A glutamate on a helix of the target sits where the nanobody's CDR2 and CDR3 meet, hydrogen-bonded to both loops. Beside it runs a target strand that pairs with the binder's backbone around CDR2. The target is a dinitrogenase iron-molybdenum cofactor biosynthesis protein from Desulfonatronovibrio, and the binder is a VHH of 126 residues.

Target sequence: MAPFKNPENIRALVTVHDHNISPRFDHTLEVLIVEKSSDGRIVDRKNLLLSEPSAEEVCNIVQTESVRDVICGGLDEEFYQYLTWKKITVYDNIIGPVDSVLNAWQKNRLKQDKIFR

Starting nanobody: QVQLVESGGGSVQAGGSLRLSCAASGNISSLKLMGWFRQAPGKEREGVAALVSNGKIMYYADSVKGRFTVSLDNAKNTVYLQMNSLKPEDTALYYCAASRGNDTAYIFRAEFYDYWGQGTQVTVSA

Computed backbone of the complex, before any changes:
């Protein structure tokens, strides 16, 4: 069995609404944590539901889940600057279905401000 | 020093609902994570749903997302698993578990949990 943490794996936090990237970071109730191996295969997925919307709580989750990449919709500058100061890669203003966005992320082809269908 | 007692298991037809309860007692003030695991015959034990003890964040496996709801009643020290739209694939022995560790990256890793209930059987017929 693999150890509790695998340092080669990469985790992303995705803000979700109704199978799409949530339009606004601070209105998000559903978060998906995905972990991929160095070859891009998804090795773990966790679905999180917050009791109330909170950008501050989402930022806390980034830290507690050891997230490297954040994938979200609209994001206030204050939180963008916070996350980038913490060395988090932020893909903000993403629009589209979660599955399409994750496919791009797995292949290292995701860029901010991108619209998927 | 921590006891977890599950109840609420039983038999139901597909599409039905059940609510599992897990009453916690003993030295529970230091518990950080509580959750539900299940084990079907011939399969490995898998995480189903869990929560942080402050009640703000609930975690779900893909297979149960949208059908199961985990919740905590602090007054009763009881964790619930509401199971709706049940499928035959949900048939398993369901375990309540708790951990003093707070690293949620391991929330569905059984090895991370210090305390376990005895299990309650859920059987879903076609």

All structures here are predictions, and the effect of each substitution is inferred from the modelled interface rather than measured. Numbering is sequential along each chain and follows no antibody scheme. Each variant is made from, and compared with, the parent sequence, meaning the best design so far.

## Variant 1: F108Q

Phe108 in the binder's CDR3 rests against target Lys46. Replacing it with glutamine is expected to reduce affinity sharply. The variant has no reliable bound arrangement, so its contacts cannot be read. The ring probably covers the hydrocarbon stretch of the lysine in a way that a flexible amide cannot.

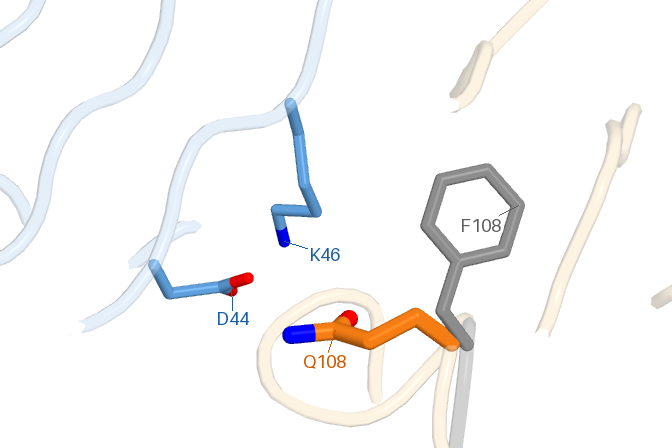
F108Q is laid onto the parent's pose near target Asp44 and Lys46, with the old side chain gray, the new one orange and target residues blue. Here and below, any dashes link polar atoms that lie close in one sampled model; the text goes by what most predictions agree on, which may be fewer bonds.

## Variant 2: G55E

Gly55 in CDR2 only grazes target Ser51. With glutamate here, the variant ranks about level with the parent sequence, and glycine stays. The new side chain finds no lasting partner on the target, which may be why its size and charge matter so little.

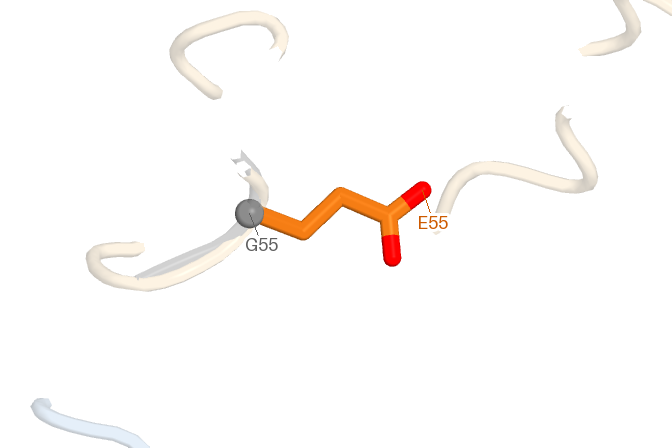
G55E is shown with no target residue near enough to draw.

## Variant 3: E111L

Glu111 in CDR3 lies against target Phe4. Leucine brings a large predicted loss, and the nanobody can no longer be placed with confidence. A hydrophobic residue might seem a natural neighbour for phenylalanine, but the carboxylate may help shape the loop or keep this edge solvated.

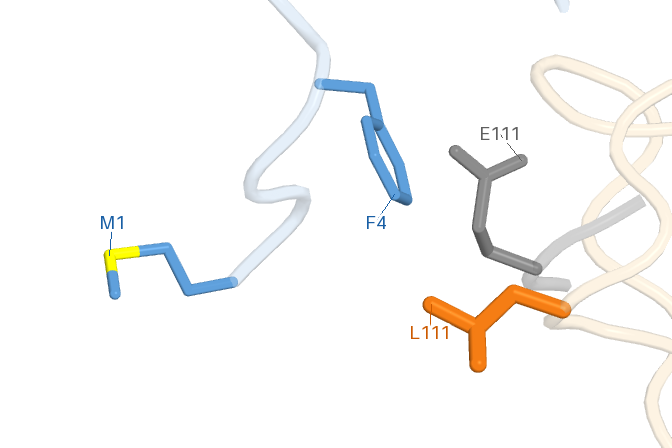
E111L is shown beside target Met1 and Phe4.

## Variant 4: A105L

Ala105 in CDR3 just reaches target Arg11, Lys46 and Glu65. The leucine variant is expected to be a stronger binder and becomes the parent sequence. Leu105 settles against target Lys5, Arg11 and Glu65, plausibly filling space along their aliphatic stems. Next door, binder Tyr106 gains a hydrogen bond to the backbone of target Ala2 and stops leaning on Lys5.

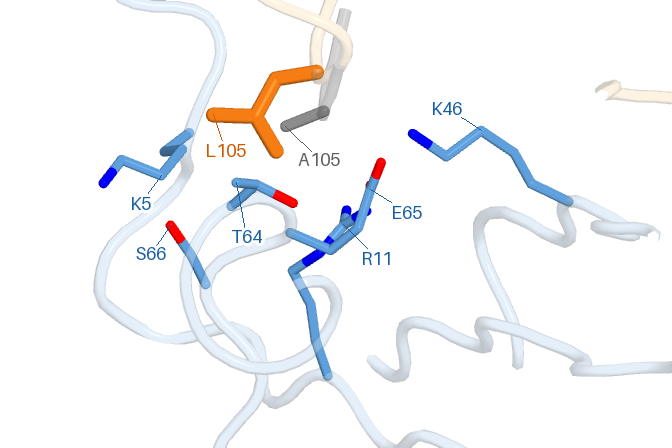
A105L is shown among target Lys5, Arg11, Lys46, Thr64, Glu65 and Ser66.

## Variant 5: L33I

Leu33 in CDR1 makes no consistent contact with the target. Isoleucine ranks higher and is carried forward. It also stays clear of the target, and the hydrogen bond from binder Tyr106 to target Ala2 disappears. The contacts do not explain the gain, though altered packing within the nanobody is possible.

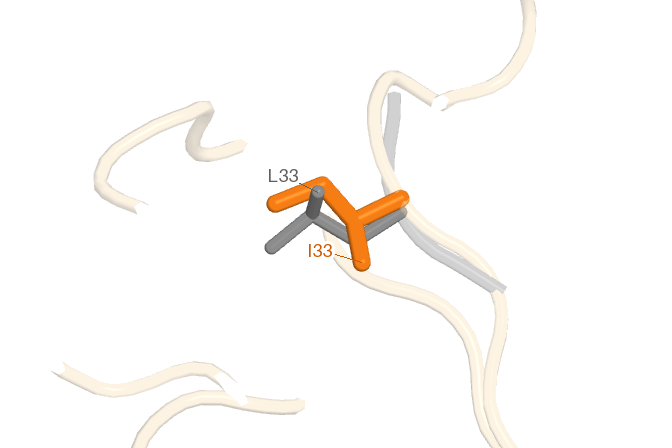
L33I is shown with no target residue in drawing range.

## Variant 6: Y106K

Binder Tyr106 now lies against target Pro3 and Phe4. Lysine in its place is expected to reduce affinity, so the parent sequence stands. Lys106 holds no stable contact. A long, charged side chain seems poorly suited to this nonpolar patch.

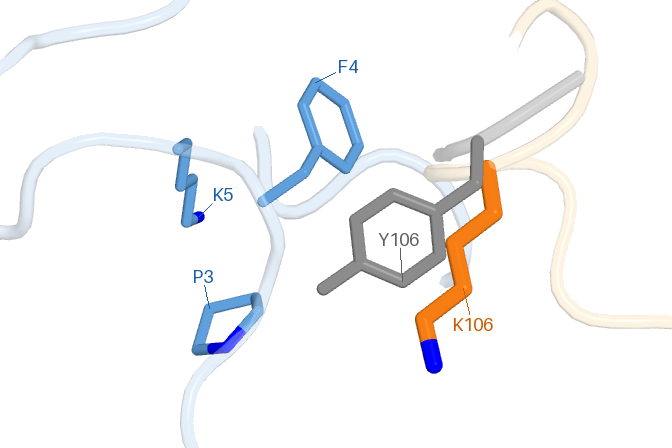
Y106K is shown near target Pro3, Phe4 and Lys5.

## Variant 7: I57N

Ile57 in CDR2 nestles among target Leu48, Glu57 and Ile61. The asparagine variant ranks lower. Asn57 still touches Leu48 and hydrogen-bonds to Glu57, but it loses Ile61, and binder Met58 no longer rests on target Leu49. The new polar bond apparently does not repay the lost hydrophobic packing.

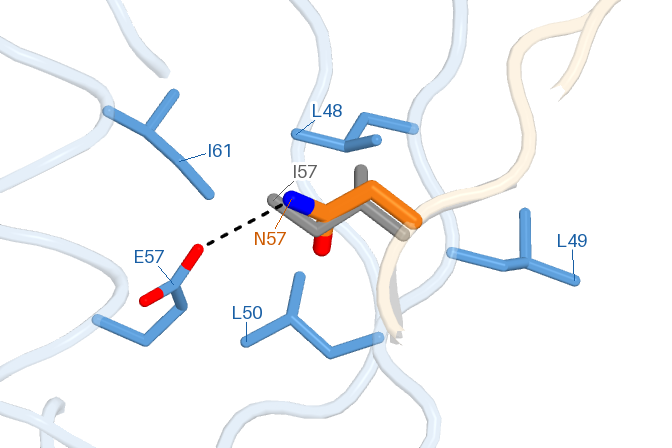
I57N is shown with target Leu48, Leu49, Leu50, Glu57 and Ile61.

## Variant 8: I107H

Ile107 in CDR3 makes only glancing contact with target Lys46. With histidine, the nanobody is expected to be a much weaker binder, and its position on the target becomes uncertain. So light a contact cannot readily account for this. Ile107 may instead support the loop conformation that presents binder Leu105 and Phe108.

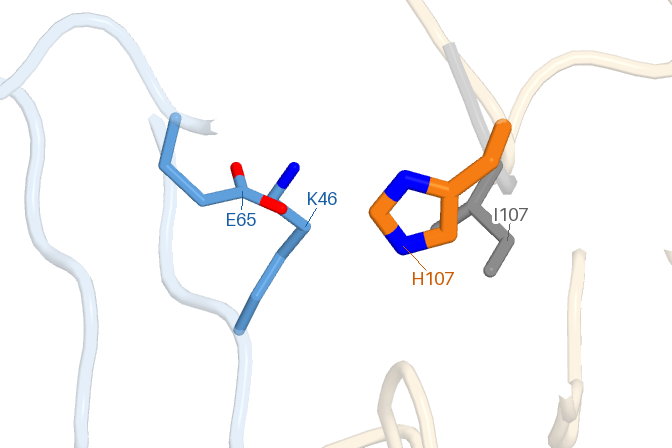
I107H is overlaid on the parent's pose beside target Lys46 and Glu65.

## Variant 9: L105A

Binder Leu105, in contact with target Arg11 and Glu65, returns to alanine, now with Ile33 present. The result is a predicted loss, and leucine stays. Ala105 merely brushes target Lys5, Arg11, Lys46 and Glu65. This agrees with variant 4 and suggests that a methyl group is too short for the site.

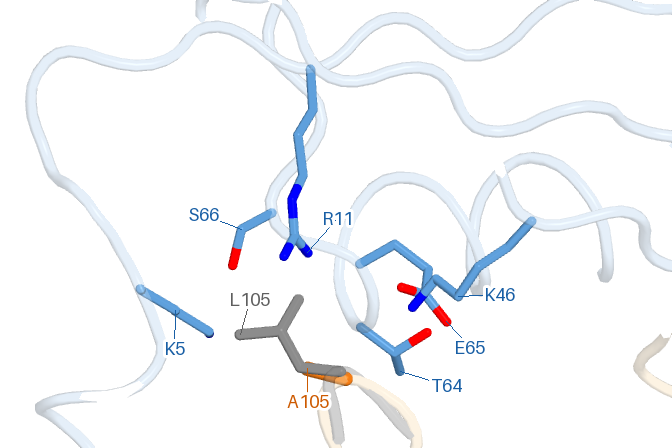
L105A is shown among target Lys5, Arg11, Lys46, Thr64, Glu65 and Ser66.

## Variant 10: Y106G

This substitution removes the binder ring that lies on target Pro3 and Phe4. It is expected to enhance affinity, and Gly106 joins Ile33 and Leu105 in the parent sequence. Glycine scarcely reaches Phe4, so direct contact does not explain the gain. Its backbone freedom or lack of bulk may let CDR3 fit better against the target's N-terminal segment.

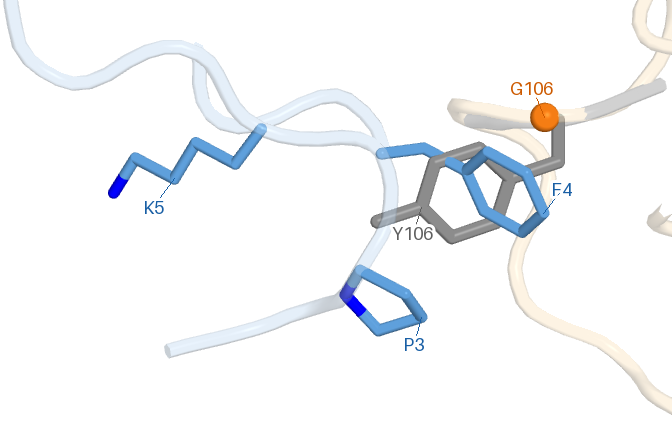
Y106G is shown near target Pro3, Phe4 and Lys5.

## Variant 11: S99A

Ser99 in CDR3 has no regular partner on the target. Alanine leaves predicted affinity essentially unchanged and is not carried forward. It likewise makes no lasting contact, and the serine hydroxyl appears dispensable.

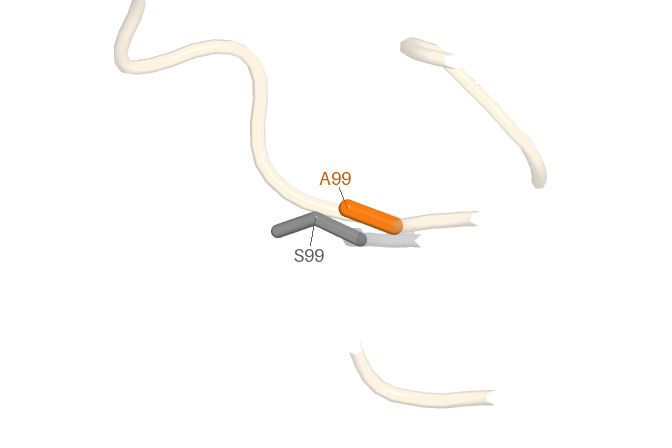
S99A is shown with no target residue close enough to include.

## Variant 12: G106T

Binder Gly106, at the very edge of target Phe4, becomes threonine. The variant ranks lower, even though Thr106 restores packing against Phe4. Glycine thus outranks tyrosine and threonine, which both touch the target, and lysine, which does not. That pattern suggests loop geometry matters more here than side-chain contact.

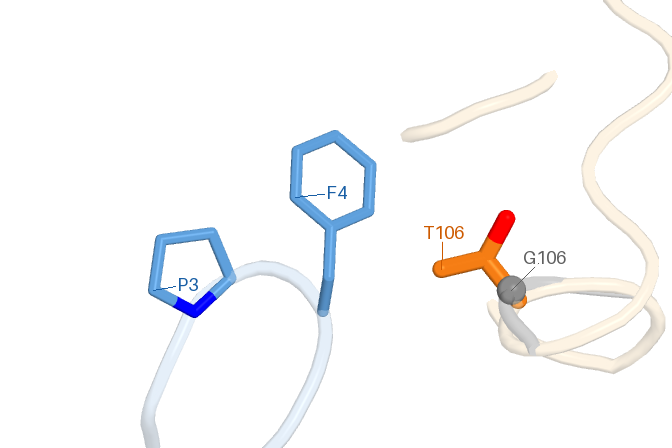
G106T is shown beside target Pro3 and Phe4.

## Variant 13: E111I

Binder Glu111 still lies against target Phe4. Isoleucine is expected to reduce affinity. Ile111 touches target Met1 instead, and binder Leu105 loses its contact with target Arg11. Leucine also lost ground here in an earlier parent, so the loop may need a polar or acidic residue at this position to sit well.

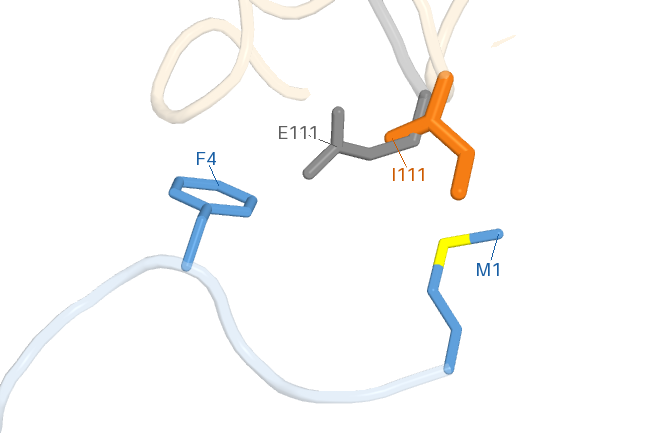
E111I is shown with target Met1 and Phe4.

## Variant 14: Y59R

Tyr59 in CDR2 lies across target Lys46 and Leu48 and hydrogen-bonds to Glu65. Arginine ranks far lower, and no dependable bound model emerges. Although it could in principle pair with Glu65, it removes the aromatic ring and would put positive charge near Lys46, both plausible costs.

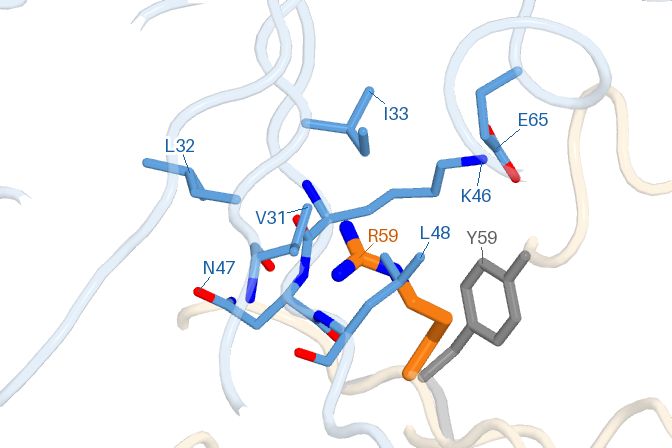
Y59R is superposed on the parent's pose near target residues including Lys46, Asn47, Leu48 and Glu65.

## Variant 15: L105N

In the current parent sequence, binder Leu105 contacts target Lys5, Arg11, Glu65 and Ser66. The asparagine variant is expected to be a weaker binder. Asn105 hydrogen-bonds to Arg11 and touches target Phe4 and Lys5, but gives up Glu65 and Ser66. As at binder position 57, nonpolar bulk seems worth more than an added hydrogen bond.

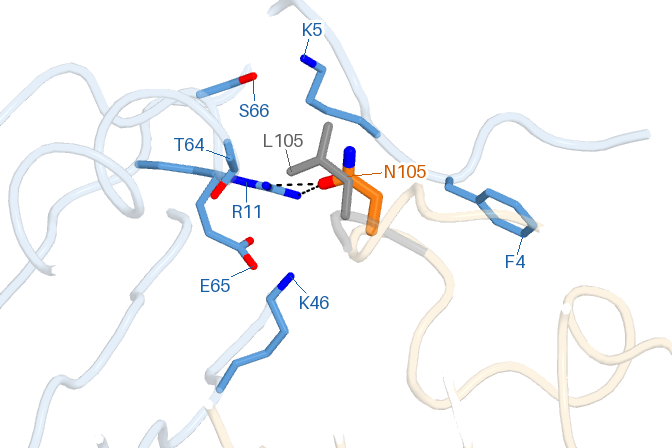
L105N is shown among target residues including Phe4, Lys5, Arg11, Glu65 and Ser66.

## Variant 16: Y59I

Isoleucine replaces the binder tyrosine that links target Lys46, Leu48 and Glu65. The predicted loss is large. Ile59 keeps only Leu48, binder Tyr60 loses its hydrogen bonds to target Asn47, and binder Asp62 stops packing against target Arg45.

New hydrogen bonds join binder Ser53 to target Glu57 and binder Thr104 to target Lys46, but binder Asp103 comes close to the like-charged target Glu65. The tyrosine probably helps hold the whole strand pairing in place.

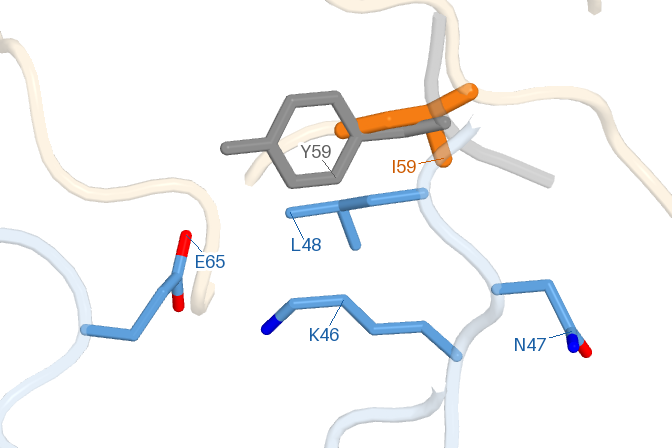
Y59I is shown with target Lys46, Asn47, Leu48 and Glu65.

## Variant 17: Y59W

Binder Tyr59, with its ring on target Lys46 and Leu48 and its hydroxyl at Glu65, becomes tryptophan. This variant ranks lower, though by less than the arginine and isoleucine variants. Trp59 retains only Leu48. An aromatic ring seems to recover part of tyrosine's role, while the full fit probably needs both its shape and its hydroxyl.

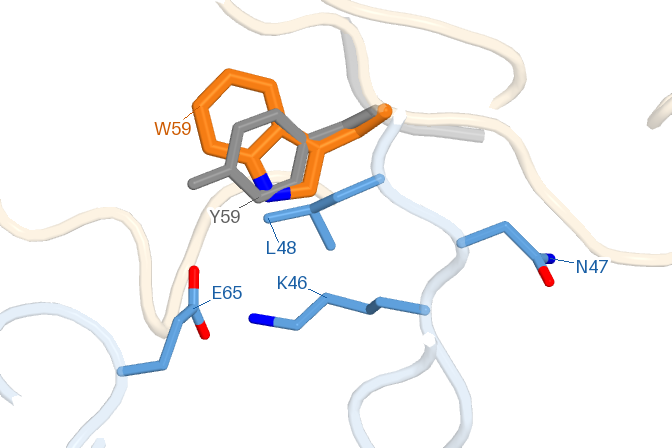
Y59W is shown with target Lys46, Asn47, Leu48 and Glu65.

## The resulting design

The best design is variant 10, which carries L33I/A105L/Y106G. It ranks far higher than the starting nanobody, and its interface is predicted with confidence.

Final sequence: QVQLVESGGGSVQAGGSLRLSCAASGNISSLKIMGWFRQAPGKEREGVAALVSNGKIMYYADSVKGRFTVSLDNAKNTVYLQMNSLKPEDTALYYCAASRGNDTLGIFRAEFYDYWGQGTQVTVSA

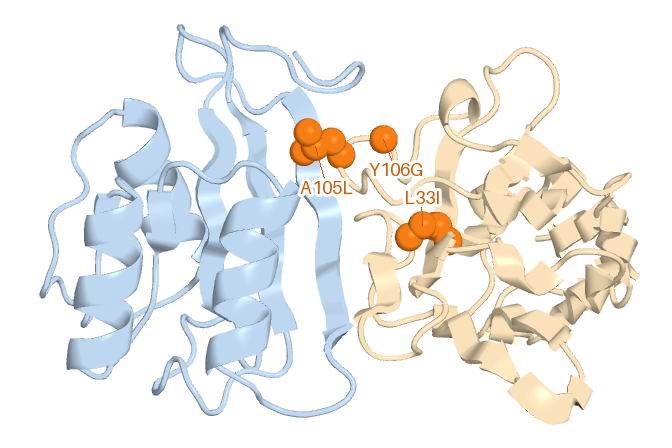
The final complex is shown with the target pale blue, the binder pale orange and the substitutions L33I/A105L/Y106G as orange spheres.

## What this target wants

The predictions favor a binder that pairs with the target's exposed strand. The backbones of binder Lys56, Met58 and Tyr60 bond to those of target Ser51, Leu49 and Asn47, respectively. Salt bridges from binder Asp62 to target Arg45 and from binder Lys65 to target Glu30 lie alongside, though no variant tests them. Along this strand, the preferred binder side chains are a hydrophobic Ile57 against target Leu48 and Ile61, and Tyr59, which both covers target Lys46 and Leu48 and bonds to Glu65.

In CDR3, where Thr104 also bonds to target Glu65, the models favor nonpolar Leu105 against target Lys5, Arg11 and Glu65, followed by a flexible Gly106, an aliphatic Ile107 and an aromatic Phe108 on target Lys46. Binder Glu111, which joins Arg109 and Phe112 around target Phe4, fares better than either aliphatic replacement. Away from direct contact, binder Ile33 is preferred to leucine, while G55E and S99A make little difference.

The predictions argue against trading nonpolar packing for a hydrogen bond at binder positions 57 and 105, replacing Tyr59, or adding a side chain at 106. They also disfavor the polar residues tried at 107 and 108, and Ile107 warns against assuming that a residue with little target contact is free to change.